# Mutating a minibinder against uracil-DNA glycosylase

The target is uracil-DNA glycosylase from an Actinomycetes bacterium.

Target sequence: MIENPWLTFSPREGEPKVHPTDLPFFQGFNKGMGARKGSDKKNYLLAEHLEPHPYLGNPKADVLVLMANPGVNEKEKNPKFRMNASKLEQNRTNLIHEDLESFRSRIDSPNKPEMESAWFKPRVRELVVETSVERVTRGLFLVNFHAYHSRSWHPIPFTFPTQHYSFNLVSEAVKRDALIIMSRNMLGWFTAVPDLFDHKNRVEFLSTRSVYLTEGNLGKNAFKKILERL

Starting binder sequence: MTKPFEKLIELIKEVLKEMRKNPGILSGGYSREFRKAMRRVLIYHRDHSDELTEEEIEIFEKIMEKILRKLRKRR

Folding the sequences together gives this model.
């Protein structure tokens, strides 16, 4: 059992939003990426001003979604962007698995105008309609391969120390026979958790660019299995 | 070419051999032998990835992505 490294995550004002054990790797990656020629390097730099987001939801859930890394919306591109106190507290309780209230509220929040921060609710809407807010809250866990934001996914040639905790959570999910839905970076996930390759209850999105949890994006049989597990 | 990369390529060749033996892998479940060959590649890469050059890592990733794309097409 690996201790949760996020229990001690408390960056001070002005410090990078990076776990101290990850910081040398984070800085090394950005230094190497920044030295590359071409216009694409901005897309792959890891954002030190954005709160780490290694996962979201119930770590004991029976349905998991494996993803690459958290993205960057338009507001977050501003290096002066900061989460307000309410969102920081929600992020903290999620990181340490304190409770599911912030996750429930993301699922059950009022429909808001097309704001980039409202990314999650549409992706789980079909699940909620077919089951309930309560069942999705308890039954779903989304895991990023690593915690740090970039505009676009780029493979990393190392493992952040904090990734081992996330990999352990997924290994435990394989052991409990959870249904695990995969998107991008399947090779990285199989490398980190080899038992995932042989996992019987492994499902893939039909489109790897989207994490919409819908019958259309998962297929009828996989969607039915997901609903049965929630 | 590093010795770990040479071994990794040898293991990948075993995966490709198992894929050719069982064309139905692309339309059905994985054979036991194919699954074992894939696990050997994944475990060896995990345990030795820091011994590979950047070029070798890129080559490995390209090869494995092609294999995974073939497996997905059978869906």
């Amino acid at each position: 059992m690996i201790e949760n490294p996020w229990l001690t995550f408390s960056p001070r004002e002005g410090e990078p939003k990076v776990h101290p054990t990850d910081l040398p790797f984070f800085q090394g990656f950005n230094k190497g990426m920044g030295a590359r020629k071409g216009s694409d390097k901005k897309n792959y730099l890891l954002a030190e001003h954005l709160e780490p987001h290694p996962y979201l939801g119930n770590p004991k859930a029976d349905v998991l979604v494996l993803m690459a890394n958290p993205g960057v919306n338009e507001k977050e591109k501003n290096p002066k962007f900061r989460m307000n106190a309410s969102k920081l507290e929600q992020n903290r309780t999620n990181l340490i698995h304190e409770d599911l209230e912030s996750f429930r509220s993301r699922i059950d929040s009022p429909n808001k105008p097309e704001m980039e921060s409202a990314w999650f609710k549409p992706r789980v809407r079909e699940l909620v309609v077919e089951t309930s807010v309560e069942r999705v809250t308890r039954g779903l866990f989304l895991v990023n391969f690593h915690a740090y934001h970039s505009r676009s996914w780029h493979p990393i040639p190392f493992t952040f120390p904090t990734q081992h905790y996330s990999f352990n959570l997924v290994s435990e999910a394989v052991k409990r026979d959870a249904l695990i839905i995969m998107s991008r970076n399947m090779l990285g996930w199989f490398t980190a958790v080899p038992d995932l390759f042989d996992h019987k209850n492994r499902v893939e999105f039909l489109s790897t660019r989207s994490v919409y949890l819908t019958e259309g994006n998962l297929g009828k049989n996989a969607f039915k299995k997901i609903l049965e597990r929630l | 070419m590093t010795k770990p990369f040479e071994k990794l390529i040898e293991l990948i060749k075993e995966v490709l051999k198992e894929m050719r033996k069982n064309p139905g892998i692309l339309s059905g479940g994985y054979s036991r032998e194919f699954r074992k060959a894939m696990r050997r590649v994944l475990i060896y890469h995990r345990d030795h990835s820091d011994e590979l050059t950047e070029e070798e890592i890129e080559i490995f990733e390209k090869i494995m992505e092609k294999i995974l794309r073939k497996l997905r097409k059978r869906r």

All structures and binding outcomes here are computed predictions, not measurements.

## M38Q

M38Q, in the binder's second helix, is predicted to be harmful. Methionine rests against target F197, whereas the glutamine variant cannot be placed reliably on the target. A polar amide is probably a poor substitute for a nonpolar chain beside this aromatic ring. The parent sequence keeps M38.

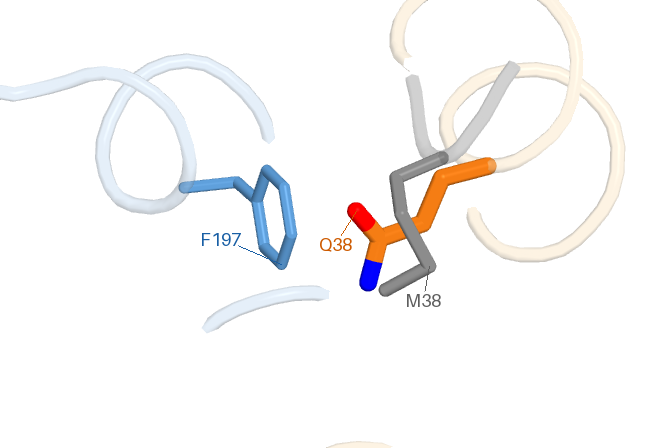
M38Q beside target F197, with the old side chain gray, the new one orange and the target blue. These views use one predicted model apiece and draw its polar contacts as dashes; the text counts only contacts that most of the models share.

## R75N

R75N, at the binder's C-terminus, is predicted to be harmless. Arginine only grazes target E204, so there may be little to lose, although the variant's binding position is uncertain. The mutation is not kept.

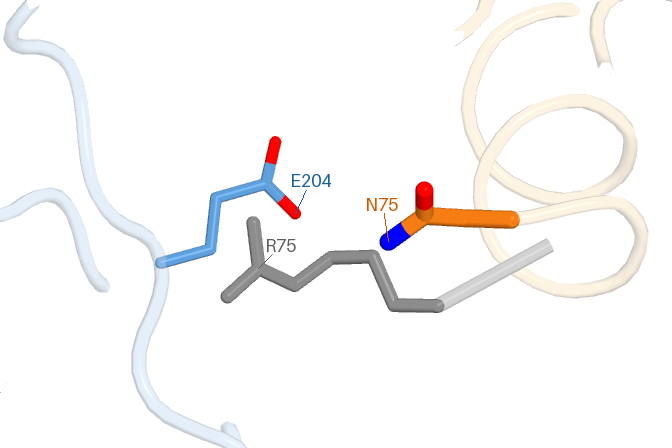
R75N near target E204.

## R39N

With R39N, in helix 2, the binder is less likely to bind, by the model. Arginine forms a salt bridge with target D195 and touches target D198. Shorter, neutral asparagine presumably cannot replace that pairing, and no dependable complex emerges. R39 stays.

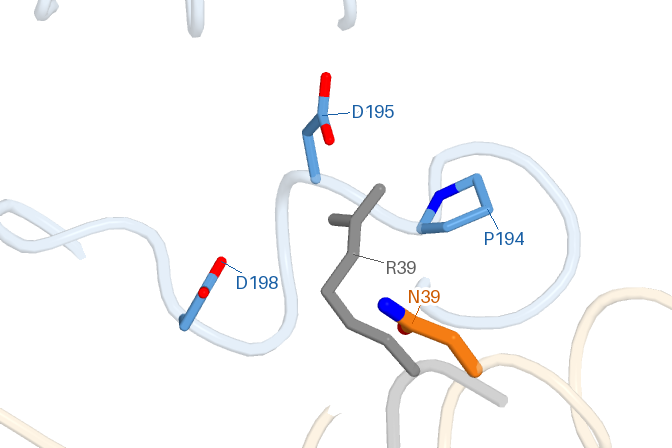
R39N with target P194, D195 and D198.

## F34M, L42M and R72M

The predicted effect of combining F34M, L42M and R72M is negative. In binder helix 2, F34 meets target F197, and L42 meets target F190 and F197; R72 in helix 3 only brushes target M186 and E204. The variant has no reliable placement. Flexible methionines may fit the aromatic surface less well, but the mutations cannot be judged separately, and none is kept.

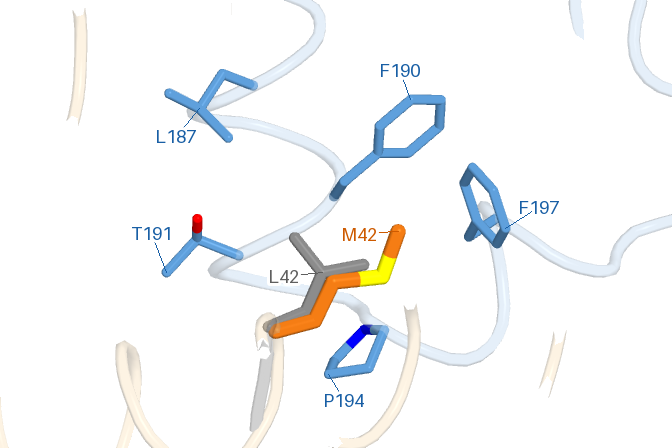
L42M, laid onto the parent's pose, with target L187, F190, T191, P194 and F197.

## R35N

R35N, in binder helix 2, is predicted to be helpful. Arginine forms a salt bridge with target D198, while asparagine touches the same residue without the charge pairing. That bridge appears dispensable, though the contacts do not explain the gain. This variant becomes the parent sequence.

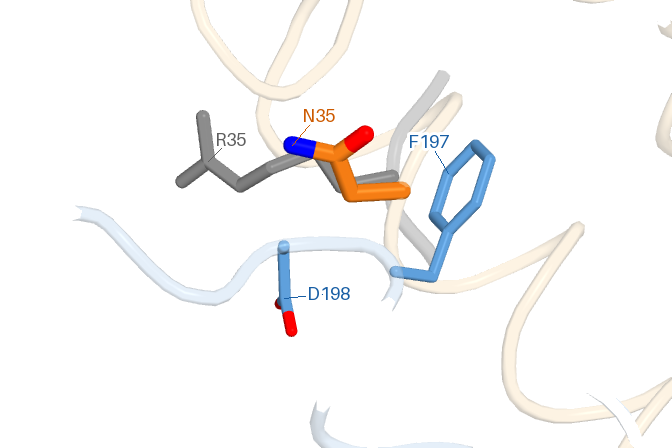
R35N beside target F197 and D198.

## E58M

E58M, in binder helix 3, has a neutral predicted effect. Neither glutamate nor methionine holds a steady contact with the target, which may explain why removing the charge matters so little. The parent sequence is unchanged.

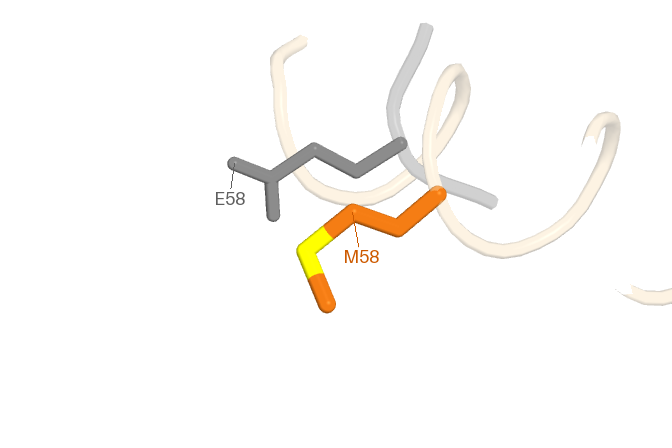
E58M, with no target residue close enough to draw.

## F34Y, R39P and R72A

Together, F34Y, R39P and R72A make the binder far less likely to bind, by the model. In the parent, R39 now forms salt bridges with both target D195 and D198, F34 touches target F197, and R72 skims target M186 and E204. The variant cannot be positioned with confidence. Proline is a plausible cause, since it removes the charge and tends to break helices, but the tyrosine hydroxyl or the shortening to alanine could contribute. All are discarded.

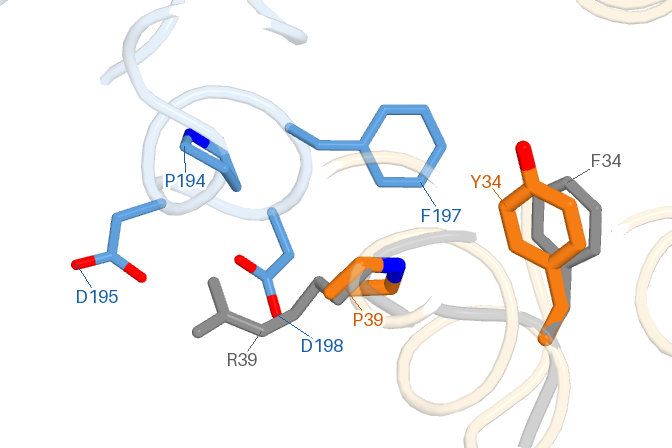
R39P and F34Y, laid onto the parent's pose, with target P194, D195, F197 and D198.

## L42T

L42T is predicted to be very harmful. Binder L42 nestles among target F190, P194 and F197. Threonine is smaller and partly polar, so it probably fills this hydrophobic site poorly, and the model finds no convincing complex. L42 is retained.

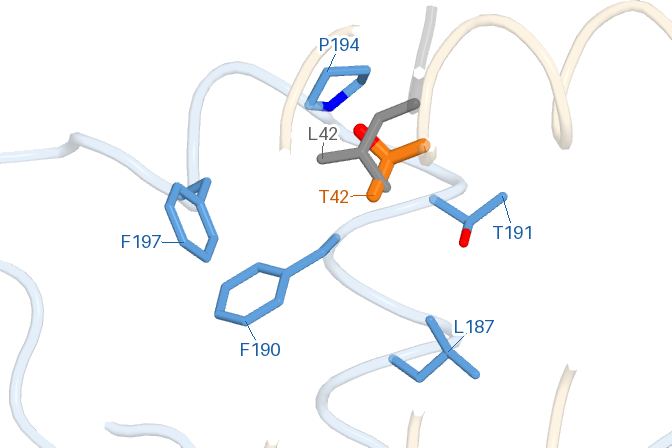
L42T with target L187, F190, T191, P194 and F197.

## E58M, E61M and R69D

For E58M, E61M and R69D, all in binder helix 3, the joint predicted effect is positive. M61 touches target L187 as glutamate did, but offers that leucine a nonpolar partner. M58 gains a contact with target P157, while position 69 has no steady contact before or after.

Elsewhere, binder E54 and I57 also reach target P157, and binder L42 adds target T191, although binder L71 loses target F197. Broader hydrophobic contact may explain the gain. E58M alone was neutral, so the benefit seems to need at least one of its companions. All three enter the parent sequence.

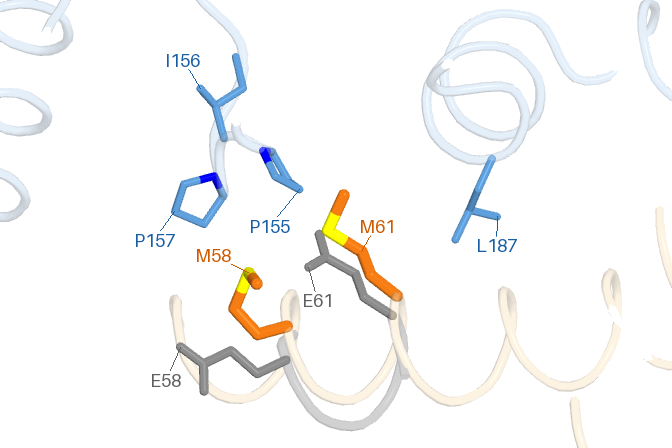
E61M and E58M with target P155, I156, P157 and L187.

## L42I

L42I leaves the binder less likely to bind, by the model. Isoleucine still meets target F190, P194 and F197 but loses T191. Binder F60 also loses target T191 and binder M58 loses target P157, while binder M61 gains target P155. Since the two side chains are equal in size and both hydrophobic, shape probably matters here. Leucine stays.

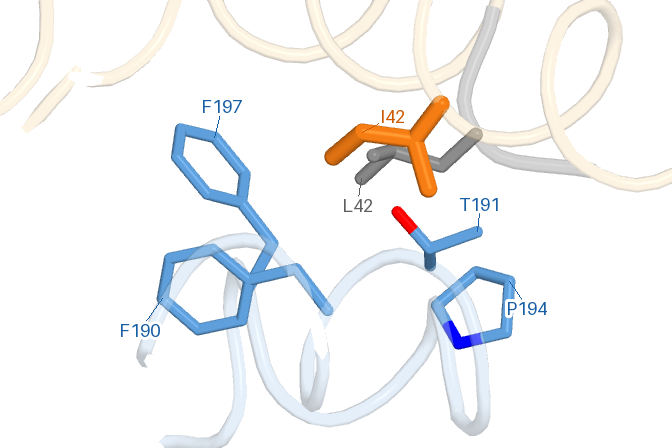
L42I among target F190, T191, P194 and F197.

## L68Q

The predicted effect of L68Q, in binder helix 3, is strongly negative. Leucine lies against target L187 and F190, and with glutamine no trustworthy binding position is found. Those nonpolar side chains offer an amide no hydrogen-bond partner, which likely makes burying it costly. The parent sequence keeps L68.

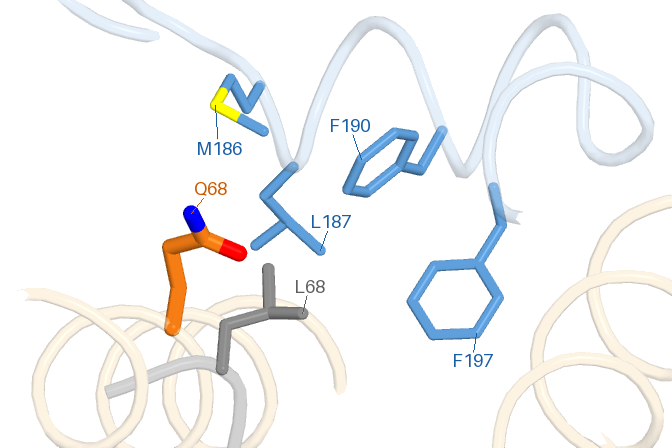
L68Q with target M186, L187, F190 and F197.

## P4A

P4A, in binder helix 1, is predicted to be harmless. Neither residue makes a lasting contact with the target. Binder M58 loses its contact with target P157 at no evident cost, suggesting that this contact is minor. The mutation is not carried forward.

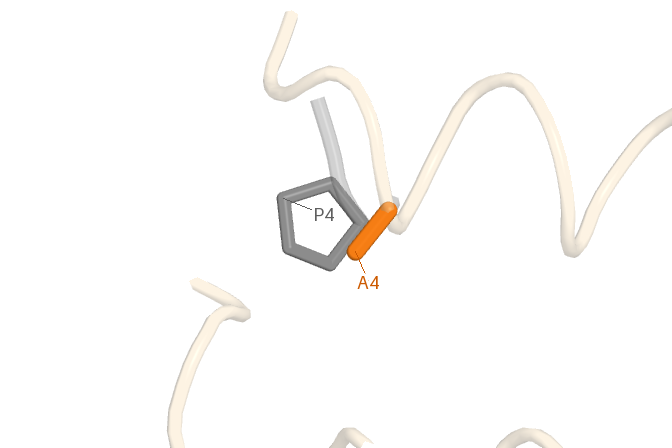
P4A, with no target residue near enough to show.

## L42Q, M64F and R72K

The combination of L42Q, M64F and R72K is predicted to be very harmful. In the parent, L42 contacts target F190, T191, P194 and F197, M64 in helix 3 contacts target L187, and R72 scarcely reaches target M186. The variant's placement is unresolved. Harm from a polar glutamine would agree with L42T, but the rigid phenylalanine or the lysine may share responsibility. None is adopted.

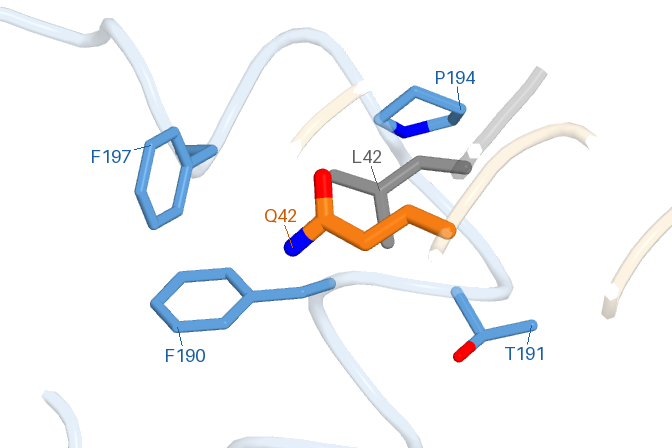
L42Q with target F190, T191, P194 and F197.

## M38W, R39H and M61L

A variant carrying M38W, R39H and M61L is much less likely to bind, by the model. The original residues engage target F197, the D195 and D198 pair, and L187, respectively; their replacements yield no dependable complex. Tryptophan may crowd the interface, and short, mostly neutral histidine is unlikely to sustain the salt bridges. No mutation is isolated here, and the parent sequence stands.

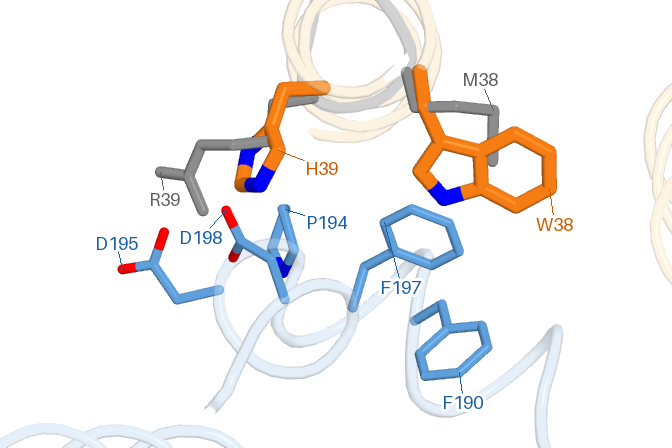
R39H and M38W with target F190, P194, D195, F197 and D198.

## H45Y

H45Y, in binder helix 2, is predicted to be very helpful. Both histidine and tyrosine lean on target T191. The larger ring may cover the threonine better, but the contacts do not explain so large a gain; the only other change is that binder M58 loses target P157. Y45 joins the parent sequence.

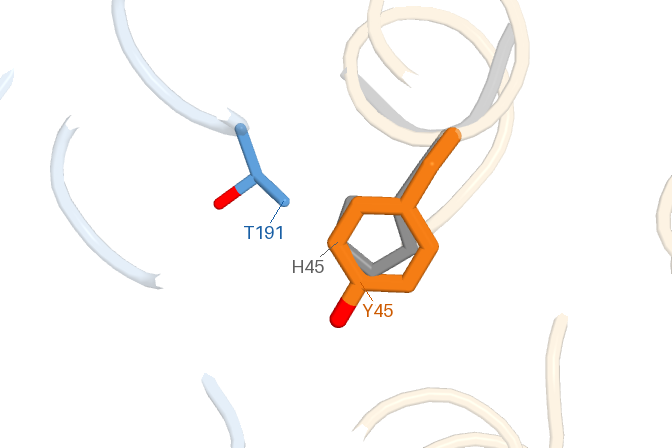
H45Y beside target T191.

## M64D

M64D has a negative predicted effect. Binder M64 touches target L187, whereas aspartate contacts target N185, M186 and L187 and forms hydrogen bonds to their backbone. The binder shifts: its Y30 gains a hydrogen bond to target E204, and its N35 and R39 reach target F197. However, R39 loses its salt bridge with target D195, and binder L42 loses target T191. The new bonds apparently do not repay these losses and the likely cost of burying a charge. M64 is retained.

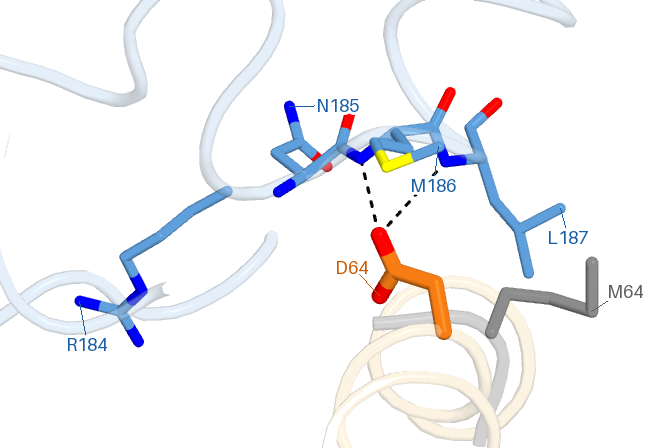
M64D, with the old binder laid onto the new pose, near target R184, N185, M186 and L187.

## The design with R35N, H45Y, E58M, E61M and R69D

The best design carries these five mutations. By the model, it is far more likely to bind than the starting binder, and its interface is predicted with confidence.

Final sequence: MTKPFEKLIELIKEVLKEMRKNPGILSGGYSREFNKAMRRVLIYYRDHSDELTEEEIMIFMKIMEKILDKLRKRR

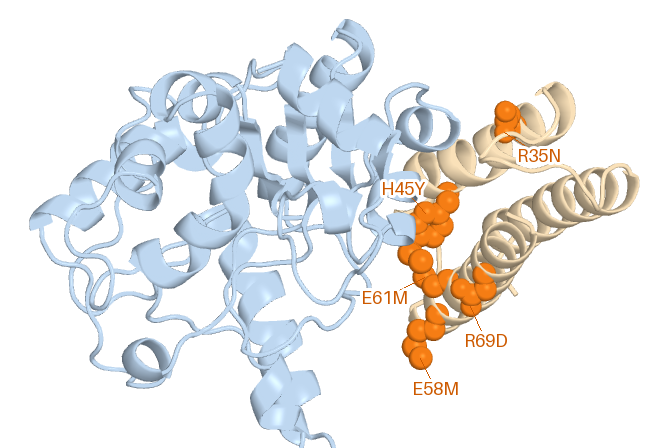
The final complex, with the target pale blue, the binder pale orange and the mutated side chains as orange spheres.

## What this target wants from a binder

The predictions favor nonpolar side chains from binder helices 2 and 3 covering target L187, F190, T191, P194 and F197. Leucine is preferred at binder position 42, even over isoleucine. Binder F34 and M38 cover target F197, while binder M61, M64 and L68 gather around target L187. Tyrosine at binder position 45, against target T191, gives the largest predicted gain.

Around this core, the predictions favor arginine at binder position 39, paired with target D195 and D198, and asparagine over arginine at 35. In the final model, binder E54 and I57 touch target P157, and binder R72 and R75 form salt bridges with target E204, though no variant establishes a benefit from these contacts.

The predictions disfavor polar replacements at binder positions 38, 42, 64 and 68, and removal of the positive charge at 39. Proline at 39 and bulky aromatics at 38 or 64 are also suspect, although they appear only alongside other mutations.